# Side-chain replacements in a nanobody against a DUF4158 domain-containing protein

The starting design was a 114-residue nanobody that met its target, a DUF4158 domain-containing protein, through all three CDR loops and part of the framework. All structures and binding outcomes described here were computed, and none was measured experimentally.

Target sequence: MRRTPTISPLKPDQRSFLRRLNQVDGEYLMATGLRDKLAACALVQIGYARRHPVFPHHFVIAAAGEYYLDRIMRAD

Starting nanobody: QVQLQESGGGLVQAGGSLRLSCAASGSITSRTSMGWYRQAPGKQREFVAISRGSLIKLAGSVKGRFTISRDNAKNTVYLQMNSLEPEDTAVYYCNVIRGLQQYWGQGTQVTVSA

The predicted pose of the binder on its target:
């Protein structure tokens, strides 16, 4: 029997960067500094964000990331 | 949606210059990536140049010879190609990256004769 996937909480730095990605209206945002770069890489690994094909520190929110934010805003 | 129209290709002798243009229709901003790729016969499509806001990147093989610029009021990106070599012969494609989507032009042929 397959378990239904659950949404694990993001770490605060990851959630903060994801919120900023959401605020730029589906465009790319540059991660500056180590904290943001680590957060962005973690978001890419789980499918909440995607990396720009040419600029390695630019990221855009993916549909799964938007879904996560919608879920936590309703839980507020 | 974004639609792209390239122009400016043609035949030129080695050492010559060409300027490619790509006009985008649809919703784009200065922070939308616009750039150029090229594909020679029998080879993979390869990156040439890209512009996003104030950021520019060029492939190492074209640095010092090609420049990229854009006119955001016209949603147009330009590729100025100088000191052309026969190995620059390819179909040049305009590329726009907007969010998760990429858009491609139909391509313009550049042929550099010895």
């Amino acid at each position: 029997m397959r378990r239904t996937p659950t949404i694990s909480p993001l770490k605060p730095d990851q959630r903060s960067f994801l919120r900023r990605l959401n605020q730029v209206d589906g465009e790319y945002l540059m991660a500056t500094g180590l904290r943001d770069k680590l957060a962005a890489c973690a978001l890419v690994q789980i499918g909440y964000a995607r990396r720009h094909p040419v600029f390695p520190h630019h990221f855009v929110i993916a549909a799964a990331g938007e879904y996560y934010l919608d879920r936590i805003m309703r839980a507020d | 949606q974004v639609q792209l129209q390239e122009s400016g290709g043609g035949l030129v002798q080695a050492g010559g210059s060409l300027r490619l243009s790509c006009a985008a229709s649809g919703s784009i901003t200065s922070r939308t990536s616009m750039g150029w790729y090229r594909q020679a016969p029998g080879k993979q499509r390869e990156f040439v140049a890209i512009s996003r806001g104030s950021l520019i990147k060029l492939a190492g093989s074209v640095k010092g010879r090609f420049t990229i610029s854009r006119d955001n009021a016209k949603n147009t990106v330009y590729l100025q190609m100088n000191s052309l070599e026969p190995e620059d012969t390819a179909v040049y494609y305009c590329n726009v990256i907007r969010g998760l989507q990429q858009y491609w032009g139909q391509g313009t042929q550049v042929t550099v004769s010895a």

Numbering runs sequentially along each chain rather than following an antibody scheme, and residues belong to the nanobody unless assigned to the target.

The site consisted mostly of target loops. Framework F47 and CDR2 residues I50, L55 and K57 covered target V54 and F55. R52, also in CDR2, lay against target Y28, F55 and H58, hydrogen-bonding to that histidine and to the tyrosine's backbone. In CDR1, S33 hydrogen-bonded to target H52. In CDR3, I97 rested on target Y28 and P53, the G99 backbone hydrogen-bonded to target Y28, and L100 reached the strand residues R50 and V60 of the target.

Each variant was built from and compared with the reference, the best design up to that point, whose replacements were carried forward.

## 1. T32D

T32D left predicted affinity essentially unchanged. In CDR1, T32 had only grazed target E27, and the aspartate made no lasting contact. Neighbouring R31 gained a salt bridge to that glutamate, but without evident benefit, so the starting design remained the reference.

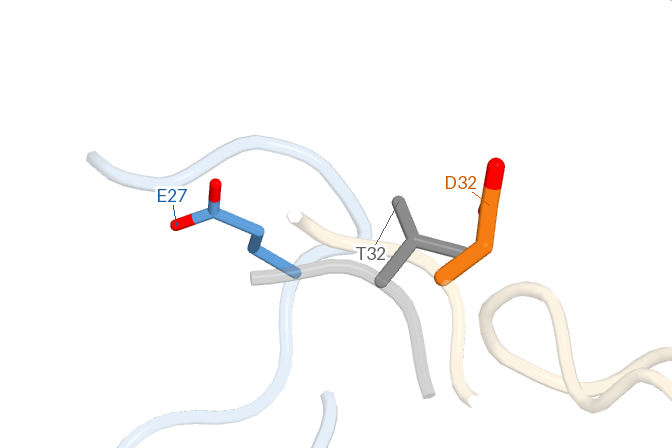
T32D near target E27, with the old side chain in gray, the new one in orange and target residues in blue. Here and below, any dashes link polar atoms that lie close in one sampled model; the discussion ignores those that don't recur across predictions.

## 2. I97T/G99M/L100R

The I97T/G99M/L100R variant was predicted to bind far worse. It could not be placed reliably on the target, leaving its contacts unknown. These CDR3 replacements added polarity against target Y28 and P53, bulk at a glycine, and positive charge near target R50, any of which could have contributed.

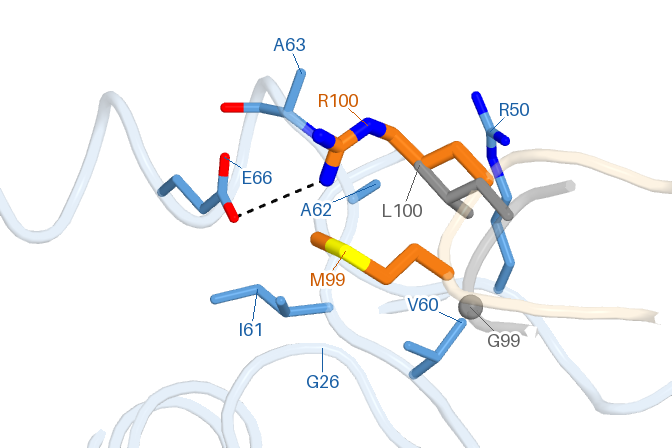
L100R and G99M with target G26, R50, V60 and E66.

## 3. I50S/R98K/G99L

With I50S/R98K/G99L, predicted affinity was much lower, and again no dependable complex emerged. Serine may have been too small and polar to cover target V54 and F55, while leucine may have disturbed the backbone bond from position 99 to target Y28. R98 had merely brushed target E27.

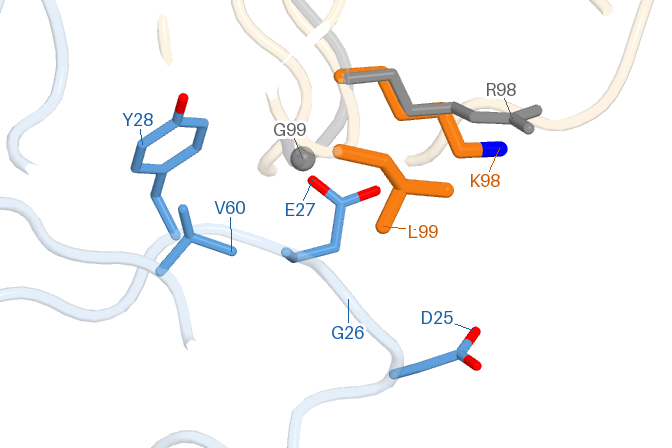
G99L and R98K with target D25, G26, E27, Y28 and V60.

## 4. R52Y/L55F/L100W

R52Y/L55F/L100W was predicted to bind about as well as the reference and was not kept. Y52 reproduced the arginine's contacts, hydrogen bonds included. The new phenylalanine extended from target F55 to target M30 and H58, whereas W100 kept target R50 but lost V60. The larger rings were thus accommodated without net gain.

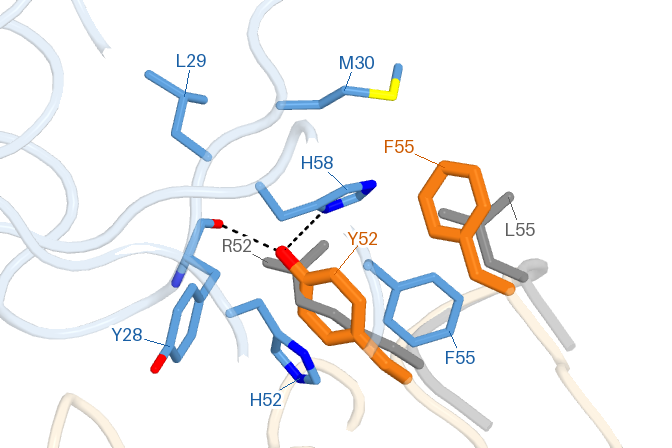
R52Y and L55F with target Y28, M30, H52, F55 and H58.

## 5. I97T

I97T alone made predicted affinity far lower, with no trustworthy binding position. Threonine is branched like isoleucine, but smaller and hydroxyl-bearing, which suggested that target Y28 and P53 needed a nonpolar partner. This replacement could by itself have accounted for the result of variant 2.

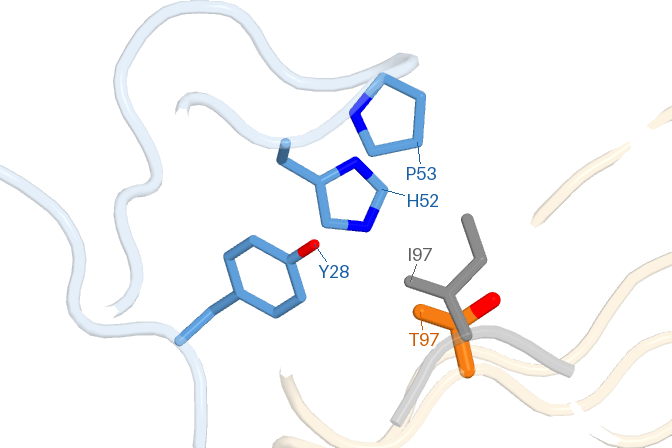
I97T with target Y28, H52 and P53.

## 6. S33A/I50F/K57T

S33A/I50F/K57T was also predicted to bind much worse, and its placement was uncertain. Alanine removed the hydroxyl available to target H52, phenylalanine may have crowded target V54 and F55, and threonine shortened a side chain that had touched target V54. These effects could not be separated.

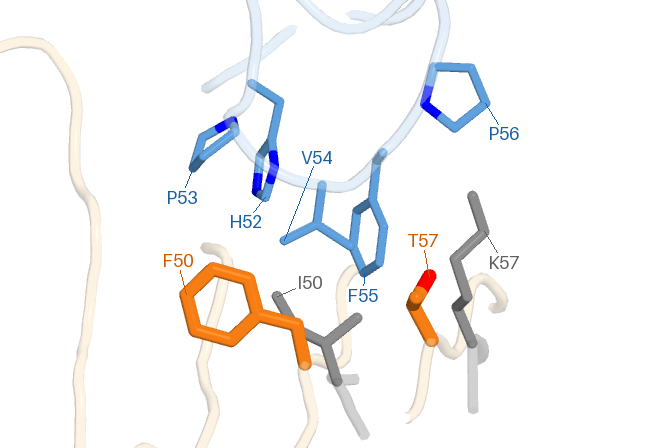
I50F and K57T with the target segment from H52 to P56.

## 7. L100I

Predicted affinity held steady with L100I, and the reference stayed as it was. Isoleucine still met target R50 but no longer V60, and R52 stopped packing against target H58. Like variant 4, this suggested that the contact with target V60 was dispensable.

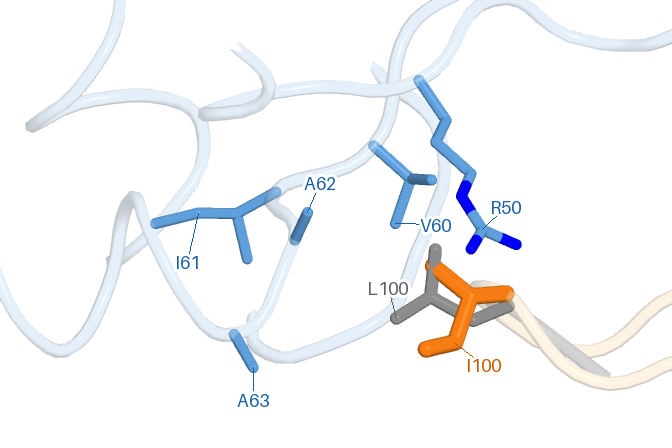
L100I with target R50, V60, I61, A62 and A63.

## 8. S33T/R52G/I97T

For S33T/R52G/I97T, predicted affinity was far lower. No reliable arrangement of the complex was found. Glycine removed the side chain that had spanned target Y28, F55 and H58, but I97T had already been highly damaging alone, so little could be learned about the other replacements.

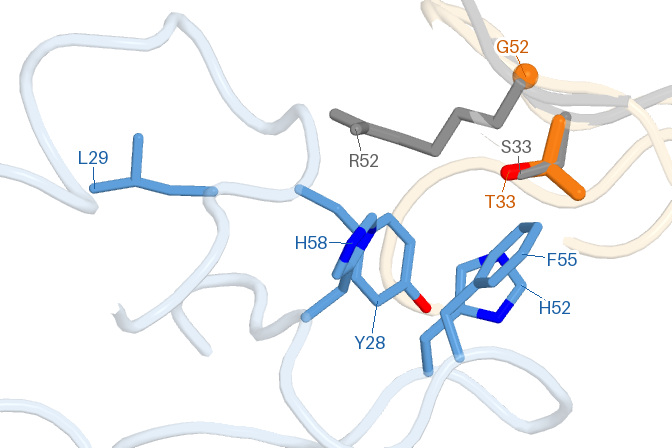
R52G and S33T, laid onto the earlier design's pose, with target Y28, H52, F55 and H58.

## 9. R52F

The R52F variant was predicted to bind far better and became the reference. Phenylalanine gave up the arginine's hydrogen bonds, kept contact with target Y28, F55 and H58, and added target H52. Elsewhere, R31 settled against target E27 and K57 against target F55.

A nonpolar ring plausibly suited this cluster of aromatic side chains, avoiding the cost of partly burying a charge. Tyrosine had brought no gain in variant 4, perhaps because its hydroxyl preserved the arginine-like arrangement, although the accompanying replacements clouded that comparison.

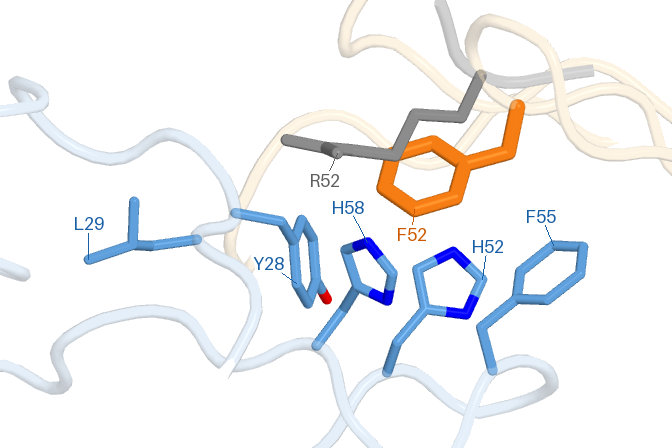
R52F with target Y28, L29, H52, F55 and H58.

## 10. F52L/I97L/G99L

Combining F52L/I97L/G99L made predicted affinity much lower. L52 lost target H52, which L97 picked up alongside target Y28 and P53. The backbone hydrogen bond at position 99 moved from target Y28 to G26, and T32 gained one to target E27. Losing the ring or rearranging CDR3 may have outweighed the new contacts.

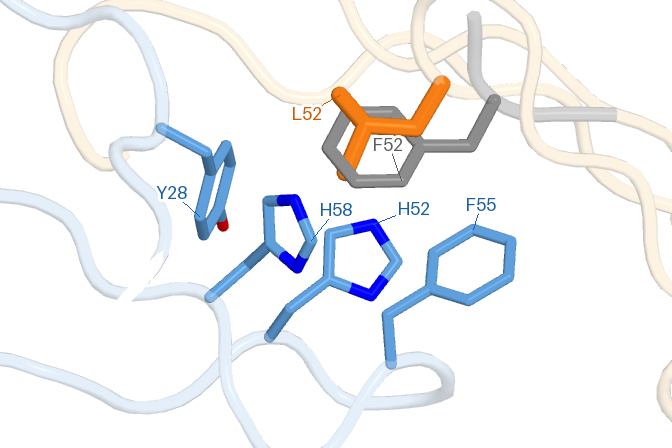
F52L with target Y28, H52, F55 and H58.

## 11. R31K/F52R/Q101D

R31K/F52R/Q101D was predicted to bind worse. The restored arginine regained its hydrogen bonds but lacked the ring's contact with target H52. K31 only skimmed target E27, and position 101 stayed off the interface. Given variant 9, the reversion at position 52 was the likeliest cause.

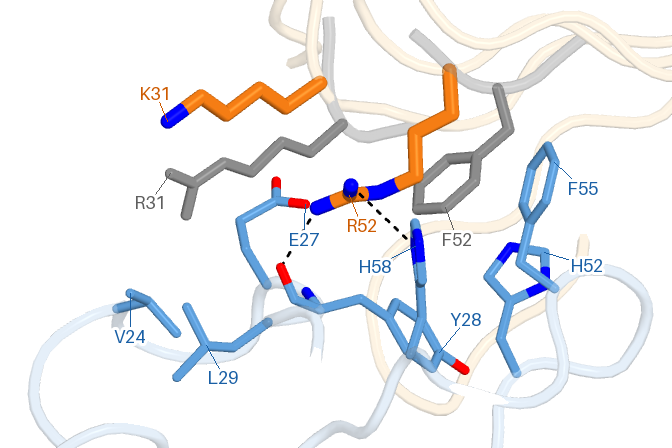
F52R and R31K with target E27, Y28, H52, F55 and H58.

## 12. R31K

On its own, R31K made no appreciable difference to predicted affinity and was not adopted. Lysine lay against target E27 as arginine had, preserving a positive charge beside the acid. This strengthened the case against F52R in the preceding variant.

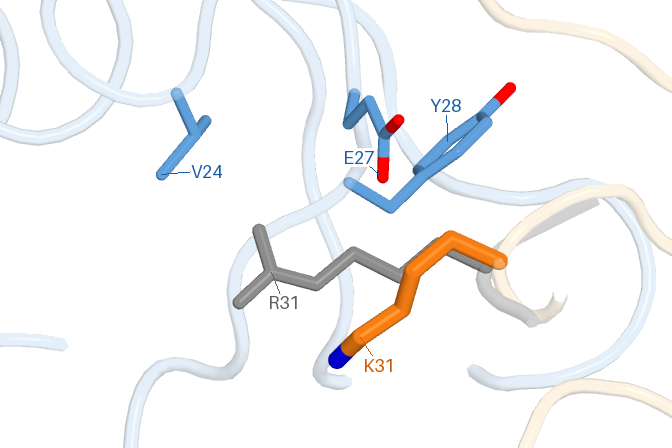
R31K with target V24, E27 and Y28.

## 13. S33E/I50V/L100W

Predicted affinity was far lower for S33E/I50V/L100W, which had no well-defined position on the target. Since W100 had been tolerated in variant 4, suspicion fell on the other replacements. Glutamate may have been too long to bond with target H52, or valine too short to cover target V54 and F55.

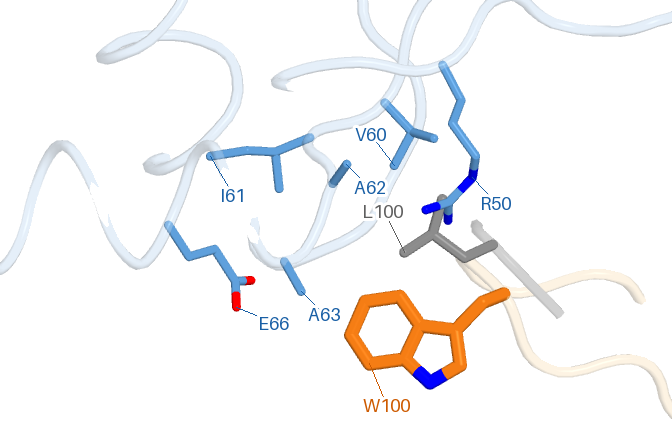
L100W with target R50, V60, A62 and E66.

## 14. K57A

The K57A variant matched the reference in predicted affinity without displacing it. Alanine lost contact with target V54 but still touched target F55, so the lysine's length and charge apparently contributed little.

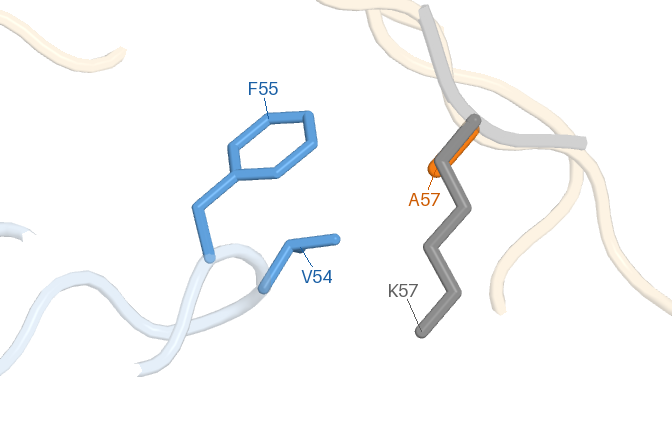
K57A with target V54 and F55.

## 15. G99E

G99E was predicted to bind much worse. The backbone hydrogen bond to target Y28 survived and the glutamate touched target G26, while L100 lost target V60. These small changes did not explain so large an effect. The loop may have needed glycine's conformational freedom, or the charge may have been unwelcome near target D25 and E27.

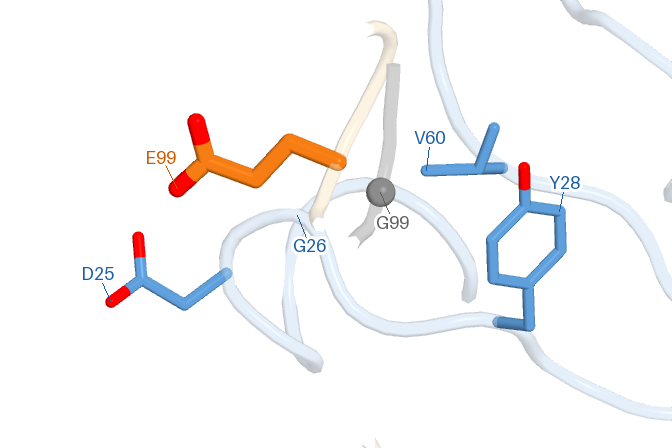
G99E with target D25, G26, Y28 and V60.

## 16. R31K/F52R/S54D

With R31K/F52R/S54D, predicted affinity was lower. As in variant 11, arginine restored the hydrogen bonds at the expense of contact with target H52, and K31 drew back from target E27. K57 also lost target F55, while position 54 remained unengaged. Removal of the ring was again the probable cause.

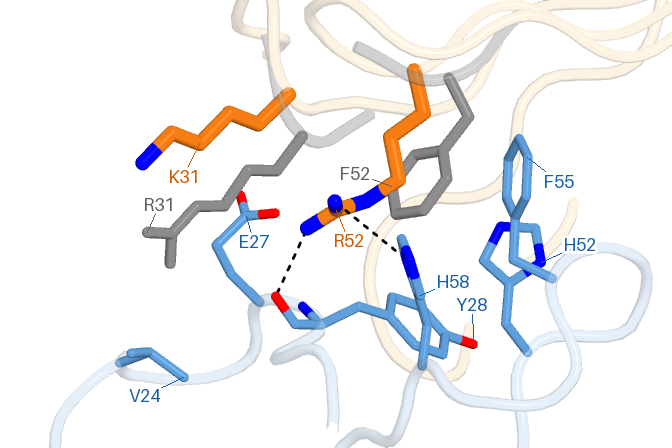
F52R and R31K with target E27, Y28, H52, F55 and H58.

## 17. I50M/K57A/I97V

I50M/K57A/I97V was predicted to bind better and took over as the reference. M50 still covered target V54 and F55, V97 still met target Y28 and P53, and A57 retained only target F55. Flexible methionine may have fitted more closely, but the contacts did not reveal the source of the gain.

Valine is nearly the same size as threonine, so its acceptance here suggested that polarity, more than lost bulk, had been the problem with I97T.

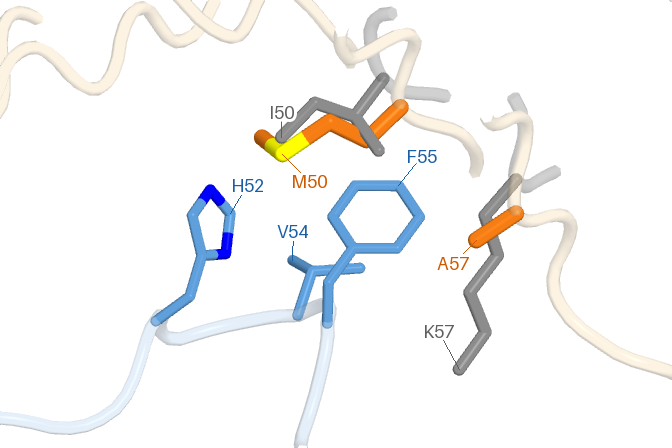
I50M and K57A with target H52, V54 and F55.

## 18. R31F/S33R/M50F

R31F/S33R/M50F had much lower predicted affinity and yielded no convincing complex. In the reference, R31 had touched target E27 and hydrogen-bonded to the target Y28 backbone, a bond that a phenyl ring cannot supply. Arginine at position 33 and phenylalanine at 50 may also have crowded the target loop from H52 to F55.

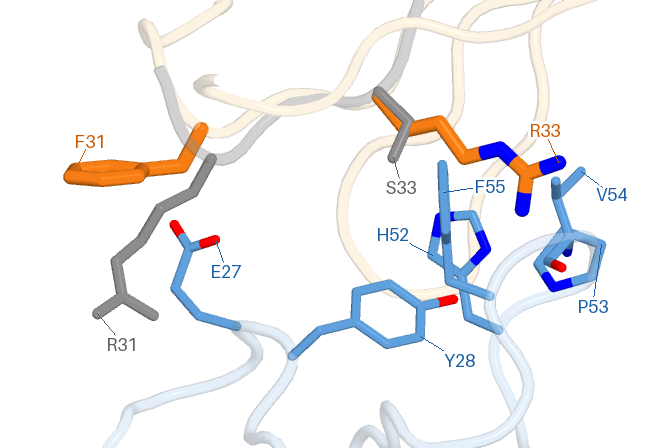
R31F and S33R, laid onto the earlier design's pose, with target E27, Y28, H52 and F55.

## 19. R31K/T32D/R98K

Predicted affinity was higher with R31K/T32D/R98K, which became the reference. K31 stayed against target E27 but lost the hydrogen bond to the target Y28 backbone. Neither D32 nor K98 made sustained contact, although V97 gained target H52. R31K and T32D had each been neutral in earlier references, and R98K was never tested alone, so the gain may have been indirect and could not be assigned.

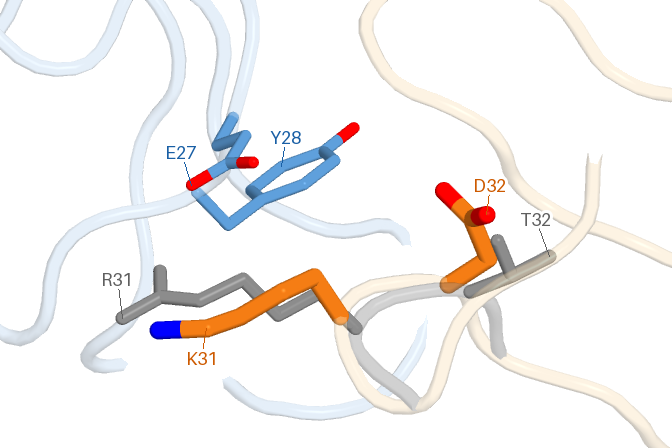
R31K and T32D with target E27 and Y28.

## The resulting design

Variant 19 was the best design overall, carrying R31K/T32D/I50M/R52F/K57A/I97V/R98K. It was predicted to bind far better than the starting nanobody, with a confidently modelled interface.

Final nanobody: QVQLQESGGGLVQAGGSLRLSCAASGSITSKDSMGWYRQAPGKQREFVAMSFGSLIALAGSVKGRFTISRDNAKNTVYLQMNSLEPEDTAVYYCNVVKGLQQYWGQGTQVTVSA

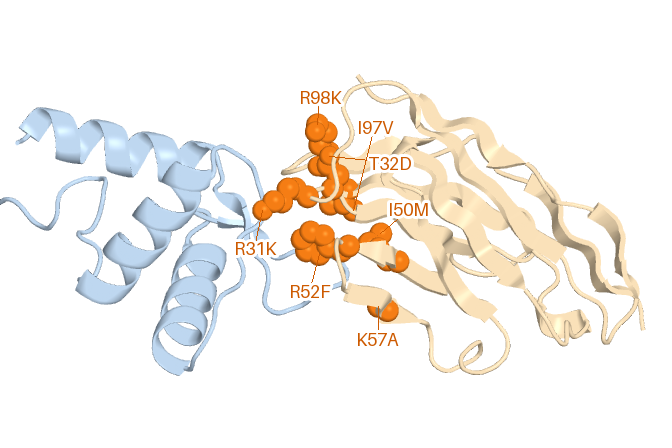
The whole final complex, with the target in pale blue, the nanobody in pale orange and side chains that differ from the start as orange spheres.

## What the predictions favored against this target

The predictions favored nonpolar coverage of target Y28 and the target loop around H52, P53, V54 and F55. The clearest preference was for phenylalanine at nanobody position 52, which finally lay against target H52, F55 and H58 and outperformed a hydrogen-bonding arginine. Position 97 suited isoleucine or valine against target Y28 and P53. Position 50 suited methionine or isoleucine over target V54 and F55, flanked by F47 and L55.

Around this core, the best designs kept G99, whose backbone bonded to target Y28, and S33, which bonded to target H52. Position 31 accepted lysine or arginine beside target E27. Position 57 tolerated alanine, and position 100 took leucine, isoleucine or tryptophan against target R50.

The predictions argued most directly against threonine at position 97 and glutamate at 99. Every other replacement of G99 or S33, and serine, valine or phenylalanine at 50, also accompanied large predicted losses, but only in combinations, making these weaker warnings.